Q: The target is the DUF6794 domain-containing protein from a Methylobacteriaceae bacterium: MMESEARFEIEELVEKLTPEDRKLLRDMSESELIQLHLGYGMWLRNQFRRGELPHLFKSCSARIRSEDRSFDAISTVAIREIWLHIRAAR

The starting binder is this nanobody: QVQLQESGGGLVQAGGSLRLSCAASGNTLSRSLMGWYRQAPGKEREFVAAIDILGDTDYADSVKGRFTISRDNAKNTVYLQMNSLKPEDTAVYYCASIIPLYWGQGTQVTVSS

Predicted complex (target, then binder):
Amino acid sequence: MMESEARFEIEELVEKLTPEDRKLLRDMSESELIQLHLGYGMWLRNQFRRGELPHLFKSCSARIRSEDRSFDAISTVAIREIWLHIRAAR
Amino acid sequence: QVQLQESGGGLVQAGGSLRLSCAASGNTLSRSLMGWYRQAPGKEREFVAAIDILGDTDYADSVKGRFTISRDNAKNTVYLQMNSLKPEDTAVYYCASIIPLYWGQGTQVTVSS
């Protein structure tokens, strides 16, 4: 379950997306999310390295079940959580 | 289907200024997040600056206070104003749409001492 502060940060990120980009993300399958790794994922990793989005970072770090604790792994979780949020908001 | 074309690169003396432009074709510049990245020979491509649809900006620490990203939605163009240039700013500069990911062709910036 996502903490309320982390969800607020996701809501702020989603508010900055155009309707076209929200639709693009909404229409992606889970297996297609890897396509975001080098664009949006790279941008998210930079935000995390600079201490931006601290609650999303903490929440996603806590959700990793593997030994991989890299920013790559954290941003993969964050992308999925953003995507789930967009799909739920219909 | 989006084409991004950078221009404005060149050779400049340290302390000088350049303004890079990024024109989008085949699509509108309504992208949520646009950015500039750079790559020096033998190094990884690194983040320089980003601007969202609301006009909020973000910068790499190495360029803060010297570089300014802006956008002109009427011209479908994103700009990078580079002031107080240093030799370490020498790189190929790439414009990017970050969602979805599209890269421009790159424009060379060379800063001589």

A: Every structure and binding effect discussed here is inferred by computation, not measured.

Q: With residues numbered sequentially along each chain, the first trial is I98E, in the binder's CDR3. I98 rests against target G39 and shares a backbone hydrogen bond with target Y40. What does glutamate do there?

A: It is predicted to impair binding, so the starting design remains the baseline. The variant has no reliable modelled pose, but a likely cost is placing a charge where a nonpolar side chain lay against the target.

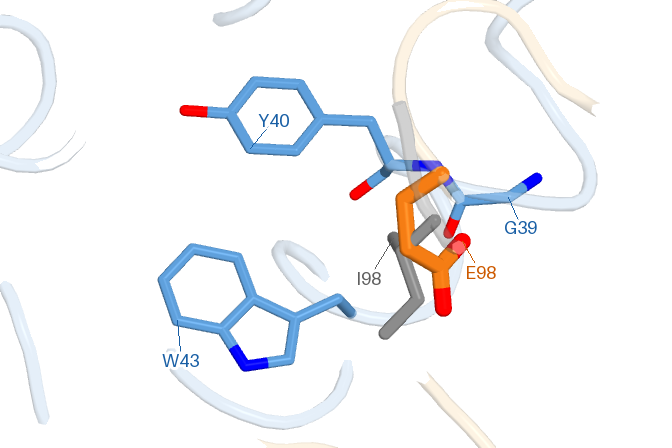
I98E near target G39, Y40 and W43, with the old side chain in gray, the new one in orange and target residues in blue. Only one of the repeated predictions is pictured each time, with dashes for its possible hydrogen bonds; the text counts only contacts that most of the models share.

Q: In CDR2, binder I53 only grazes target K16. What about I53S?

A: The mutation is predicted to be harmless but no gain, and the baseline stays. Serine also just brushes K16, which suggests a position on the rim. Elsewhere, binder Y37 gains a hydrogen bond to the backbone of target G39, while binder F47 and I99 meet target W43 and L25, respectively.

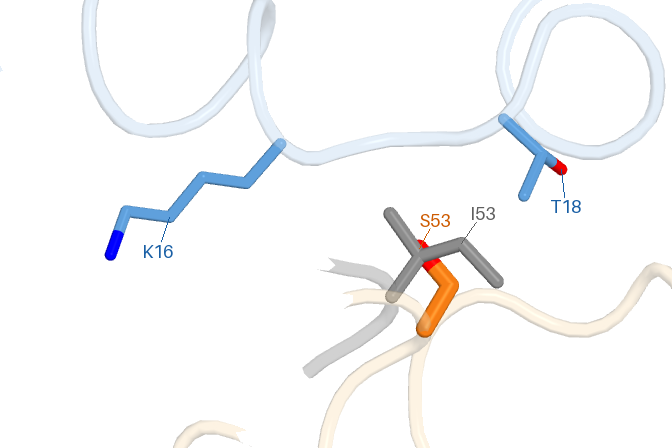
I53S beside target K16 and T18.

Q: Back at binder I98, beside target G39 and Y40, how does the positive charge of I98R fare?

A: It is predicted to destabilize the complex greatly and is dropped. No trustworthy pose emerges. Since both charges are unfavorable, the site probably suits neither a charge nor a long polar side chain.

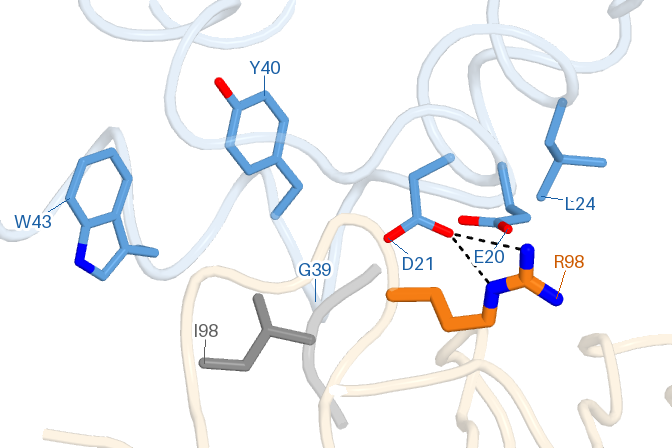
I98R with target D21, L24, G39, Y40 and W43.

Q: I53Q puts a longer, polar side chain where the binder's isoleucine skims target K16. Does that matter?

A: The computed effect is neutral, so isoleucine stays. Glutamine settles against target T18, and the same extra contacts appear elsewhere as with I53S. This position seems exposed enough to accept quite different side chains.

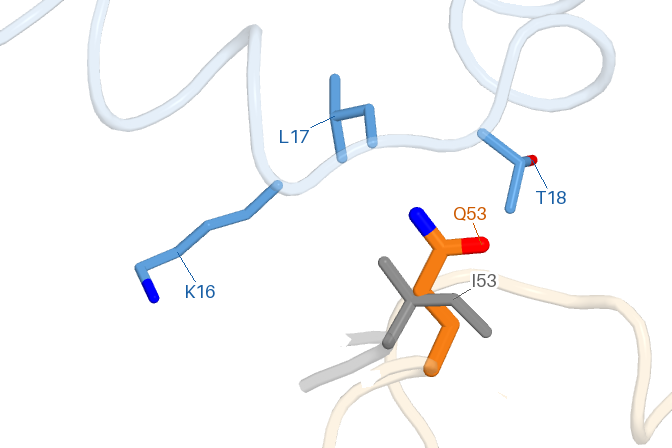
I53Q near target K16, L17 and T18.

Q: Binder L33, in CDR1, leans on target W43. What happens with L33E?

A: This is computed to be highly unfavorable and is not kept. The variant cannot be placed with confidence. Plausibly, glutamate gives up nonpolar contact with the tryptophan ring and would have to shed water to sit there.

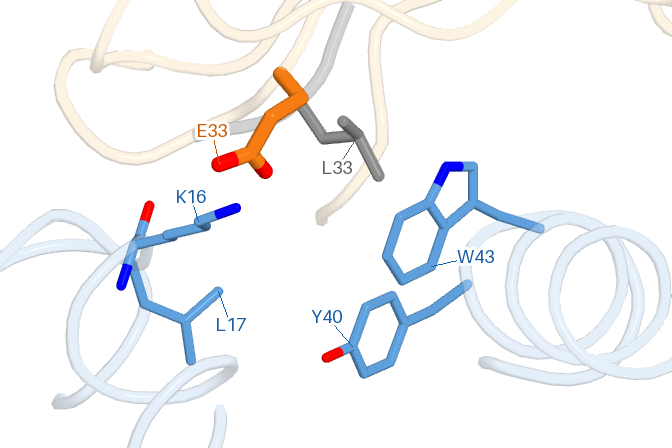
L33E laid onto the earlier design's pose, with target K16, L17, Y40 and W43.

Q: The next trial pairs I53T with I99L. Binder I53 lightly touches target K16, and I99, in CDR3, lies against target D21 and Y40. What is the result?

A: Together they are predicted to leave binding about the same, and neither is carried forward. T53 grazes target K16 and T18. L99 keeps target D21 and trades Y40 for L17, L25 and L36, perhaps exchanging one nonpolar surface for another of similar worth. The extra contacts of binder Y37 and F47 recur.

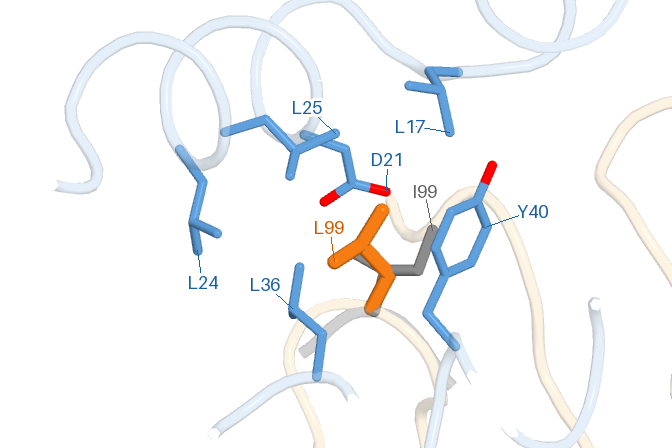
I99L among target L17, D21, L24, L25, L36 and Y40.

Q: I98V trims a carbon from the binder residue that meets target G39 and the backbone of Y40. How does it compare?

A: Valine is predicted to improve binding, and this design becomes the baseline. V98 nestles against target G39 and Y40, though without the backbone hydrogen bond, and binder D58 gains a hydrogen bond to target W43. The binder's Y37 and F47 contacts appear too, but they also accompany neutral trials. A smaller, still nonpolar side chain may simply fit this close approach better.

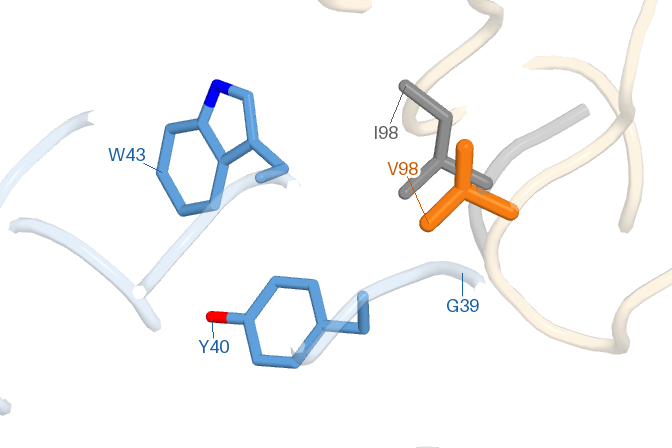
I98V beside target G39, Y40 and W43.

Q: In this baseline, binder L33 touches target Y40 and W43. What does an aromatic ring do, as in L33Y?

A: The prediction is that it is very harmful, so leucine stays. Tyrosine keeps both contacts and reaches target L17, while binder D58 stops resting on target W43 and hydrogen bonds to N46. Those contacts don't explain so large a loss. The ring's bulk or a poorly accommodated hydroxyl could be responsible.

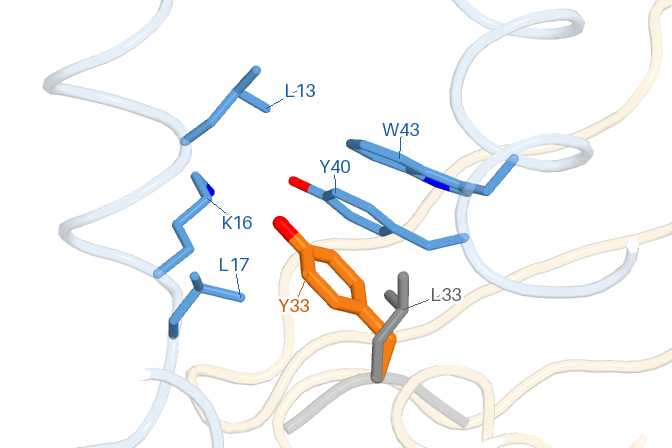
L33Y with target L13, K16, L17, Y40 and W43.

Q: Now S32H comes with Y59S. Binder S32, in CDR1, sits against target L17 and D21 and hydrogen bonds to T18 and D21. Binder Y59, in CDR2, bonds to target N46 through its backbone. How does the pair do?

A: It is predicted to destabilize the complex and is set aside. H32 retains only a hydrogen bond to target D21, whereas S59 preserves the backbone bond. Binder I53 gains contact with target K16, and binder D58 loses its hold on target W43. The disrupted network around S32 is the likelier cause, though the trial doesn't separate the mutations.

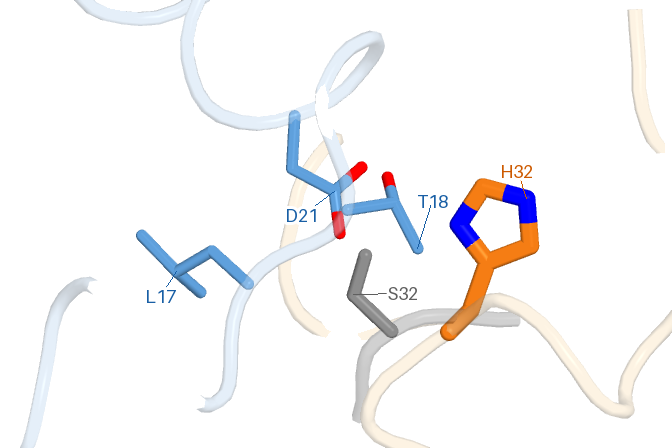
S32H near target L17, T18 and D21.

Q: S32N alone offers another hydrogen bonding group where the binder's serine meets target L17, T18 and D21. What follows?

A: Asparagine is predicted to impair binding severely, leaving the baseline unchanged. It makes only glancing contact with T18 and D21, and binder D58 no longer lies against target W43. Polarity alone seems insufficient, probably because those hydrogen bonds depend on serine's short reach.

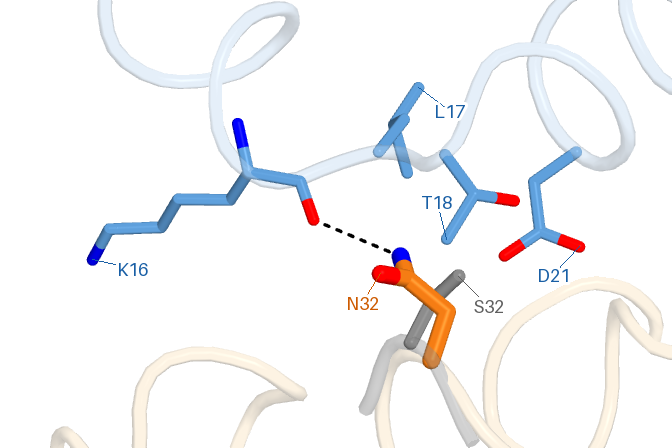
S32N with target K16, L17, T18 and D21.

Q: Binder D52, in CDR2, forms a salt bridge with target K16. What about D52K?

A: Reversing the charge is computed to be strongly unfavorable, so aspartate is retained. There is no dependable pose to inspect, but lysine would presumably turn an attraction to K16 into repulsion.

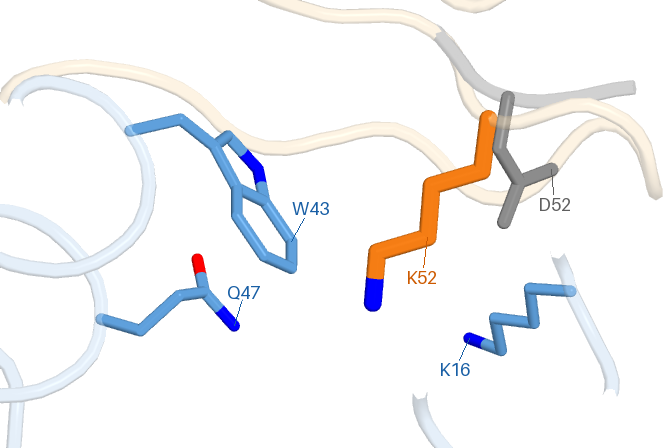
D52K laid onto the earlier design's pose, with target K16, W43 and Q47.

Q: S32F swaps the binder serine that bonds to target T18 and D21 for a large nonpolar ring. How does that go?

A: It is predicted to be very harmful and is discarded, with no convincing pose. Phenylalanine's side chain cannot make serine's hydrogen bonds. Every replacement tried here is also larger than serine, so crowding may contribute.

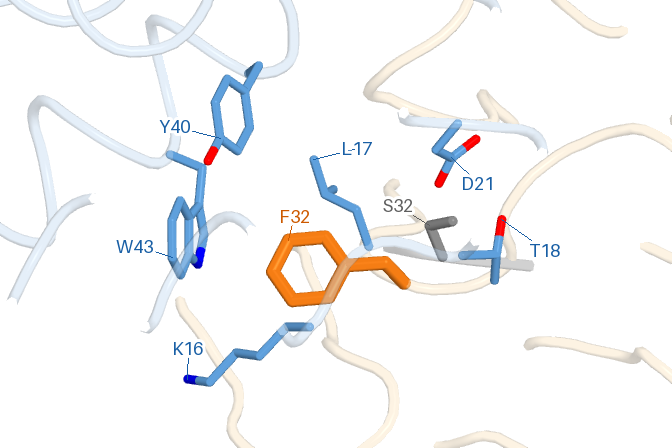
S32F with target L17, T18, D21, Y40 and W43.

Q: Binder D58, in CDR2, touches and hydrogen bonds to target W43, and forms a salt bridge with target R50. What does D58S do?

A: It is predicted to stabilize the complex and joins I98V in the baseline. Serine keeps the hydrogen bond to W43 without the salt bridge, and binder L54 gains contact with target K16. The contacts don't fully explain the gain. Perhaps the salt bridge never repaid the cost of holding a charge against the tryptophan.

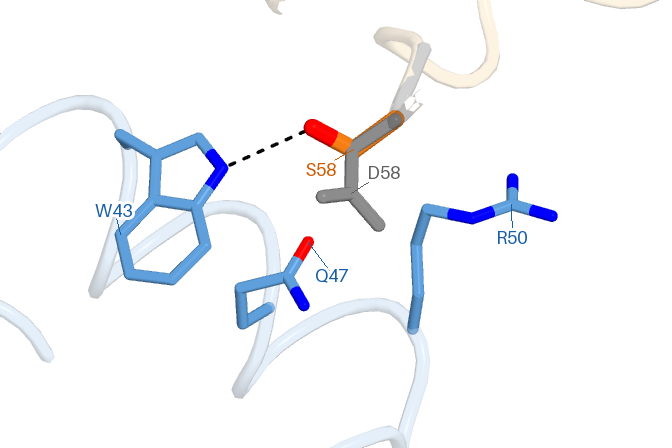
D58S beside target W43, Q47 and R50.

Q: L33F and I99F come together. Binder L33 contacts target Y40 and W43, and binder I99 contacts target D21, L25 and Y40. What do the phenylalanines do?

A: The pair is predicted to be helpful, and both enter the baseline. F33 stays against Y40 and W43, while F99 keeps isoleucine's partners and adds target L17, L24 and L36. Binder D52 and I53 gain packing with target K16 and L17, respectively, and binder V98 makes the backbone bond to target Y40.

In exchange, binder R31 loses its salt bridge to target D21, and binder S32 loses its contacts with target L17 and the T18 backbone. Fuller coverage of the nonpolar surface may outweigh those losses, but neither mutation can be credited alone.

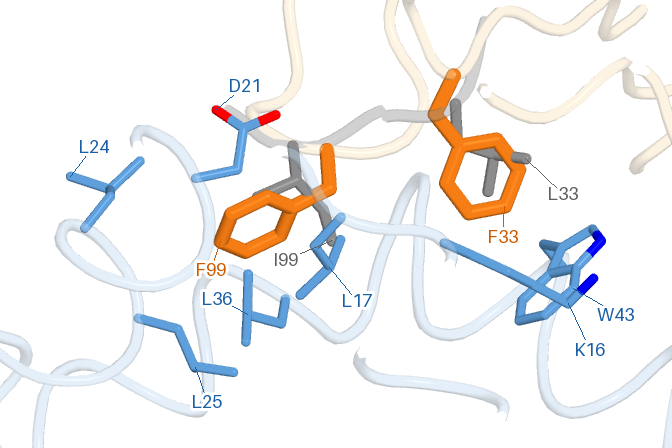
I99F and L33F among target L17, D21, L24, L25, L36 and W43.

Q: What about F33Y with L101F? Binder F33 lies on target Y40 and W43, and binder L101, in CDR3, on target L38 and G39.

A: A large destabilization of the complex is predicted, so neither is kept. Y33 holds the same partners, but F101 touches only L38. Binder Y37, D52 and I53 lose packing, while R31 and S32 regain the contacts they had just lost. Given L33Y, the tyrosine hydroxyl is a reasonable suspect, although L101F may share the blame.

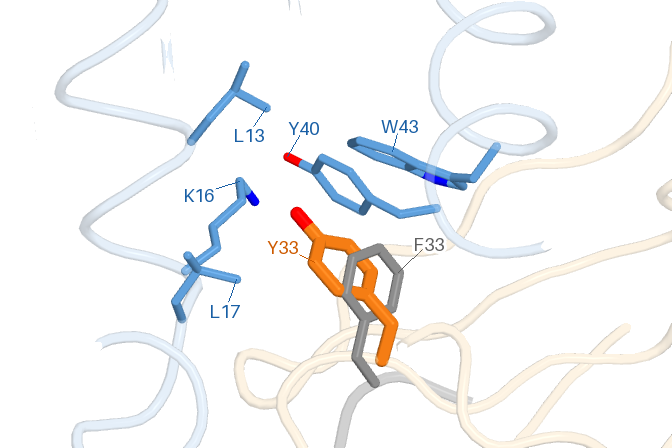
F33Y with target L13, K16, L17, Y40 and W43.

Q: Another trial combines I53S and F99L. Binder I53 now rests on target K16, L17 and T18, and binder F99 spans target L17, D21, L24, L25, L36 and Y40. What is the effect?

A: The combination is predicted to be harmless, without displacing the baseline. S53 hydrogen bonds to the backbone of target K16, and L99 keeps target D21, L36 and Y40. Binder L54 picks up target K16, while binder V98 loses target W43. Either the ring at 99 is dispensable or the new contacts make up for it.

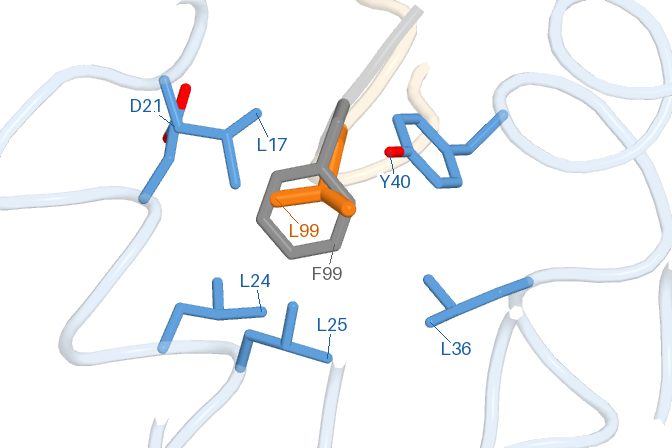
F99L among target L17, D21, L24, L25, L36 and Y40.

Q: Which design comes out best overall?

A: The one carrying L33F, D58S, I98V and I99F, which together are predicted to improve binding greatly over the start, with a confidently modelled interface: QVQLQESGGGLVQAGGSLRLSCAASGNTLSRSFMGWYRQAPGKEREFVAAIDILGDTSYADSVKGRFTISRDNAKNTVYLQMNSLKPEDTAVYYCASVFPLYWGQGTQVTVSS

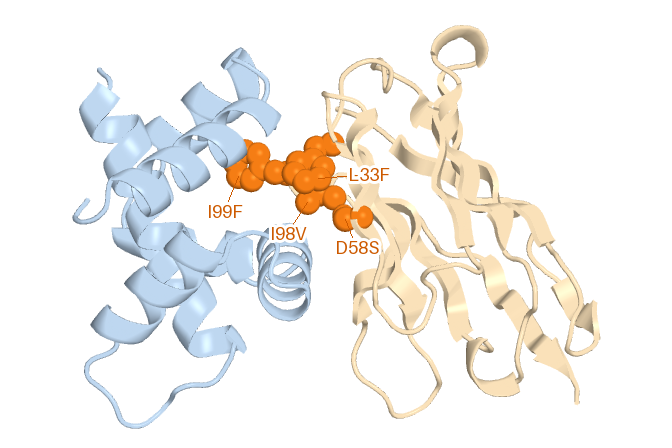
The whole final complex, with the target in pale blue, the binder in pale orange and the side chains that differ from the start as orange spheres.

Q: So what does this target want from a binder?

A: The predictions favor a nonpolar core over target G39, Y40, W43 and the nearby leucines. On the binder, that means a compact valine at 98 and hydrophobic residues at 33 and 99. Paired phenylalanines do well there, though leucine at 99 does about as well alongside S53. Binder Y37, F47, P100 and L101 extend this surface.

Around the core, they favor aspartate at binder 52, which joins D56 in facing target K16, and a small, neutral serine at 58 to hydrogen bond with target W43. Serine is also preferred at binder 32, although its replacements were tried before its contacts receded, while 53 tolerates variety.

The changes to avoid, by these predictions, are a charge at binder 98, glutamate or tyrosine at 33, larger side chains at 32 and a positive charge at 52.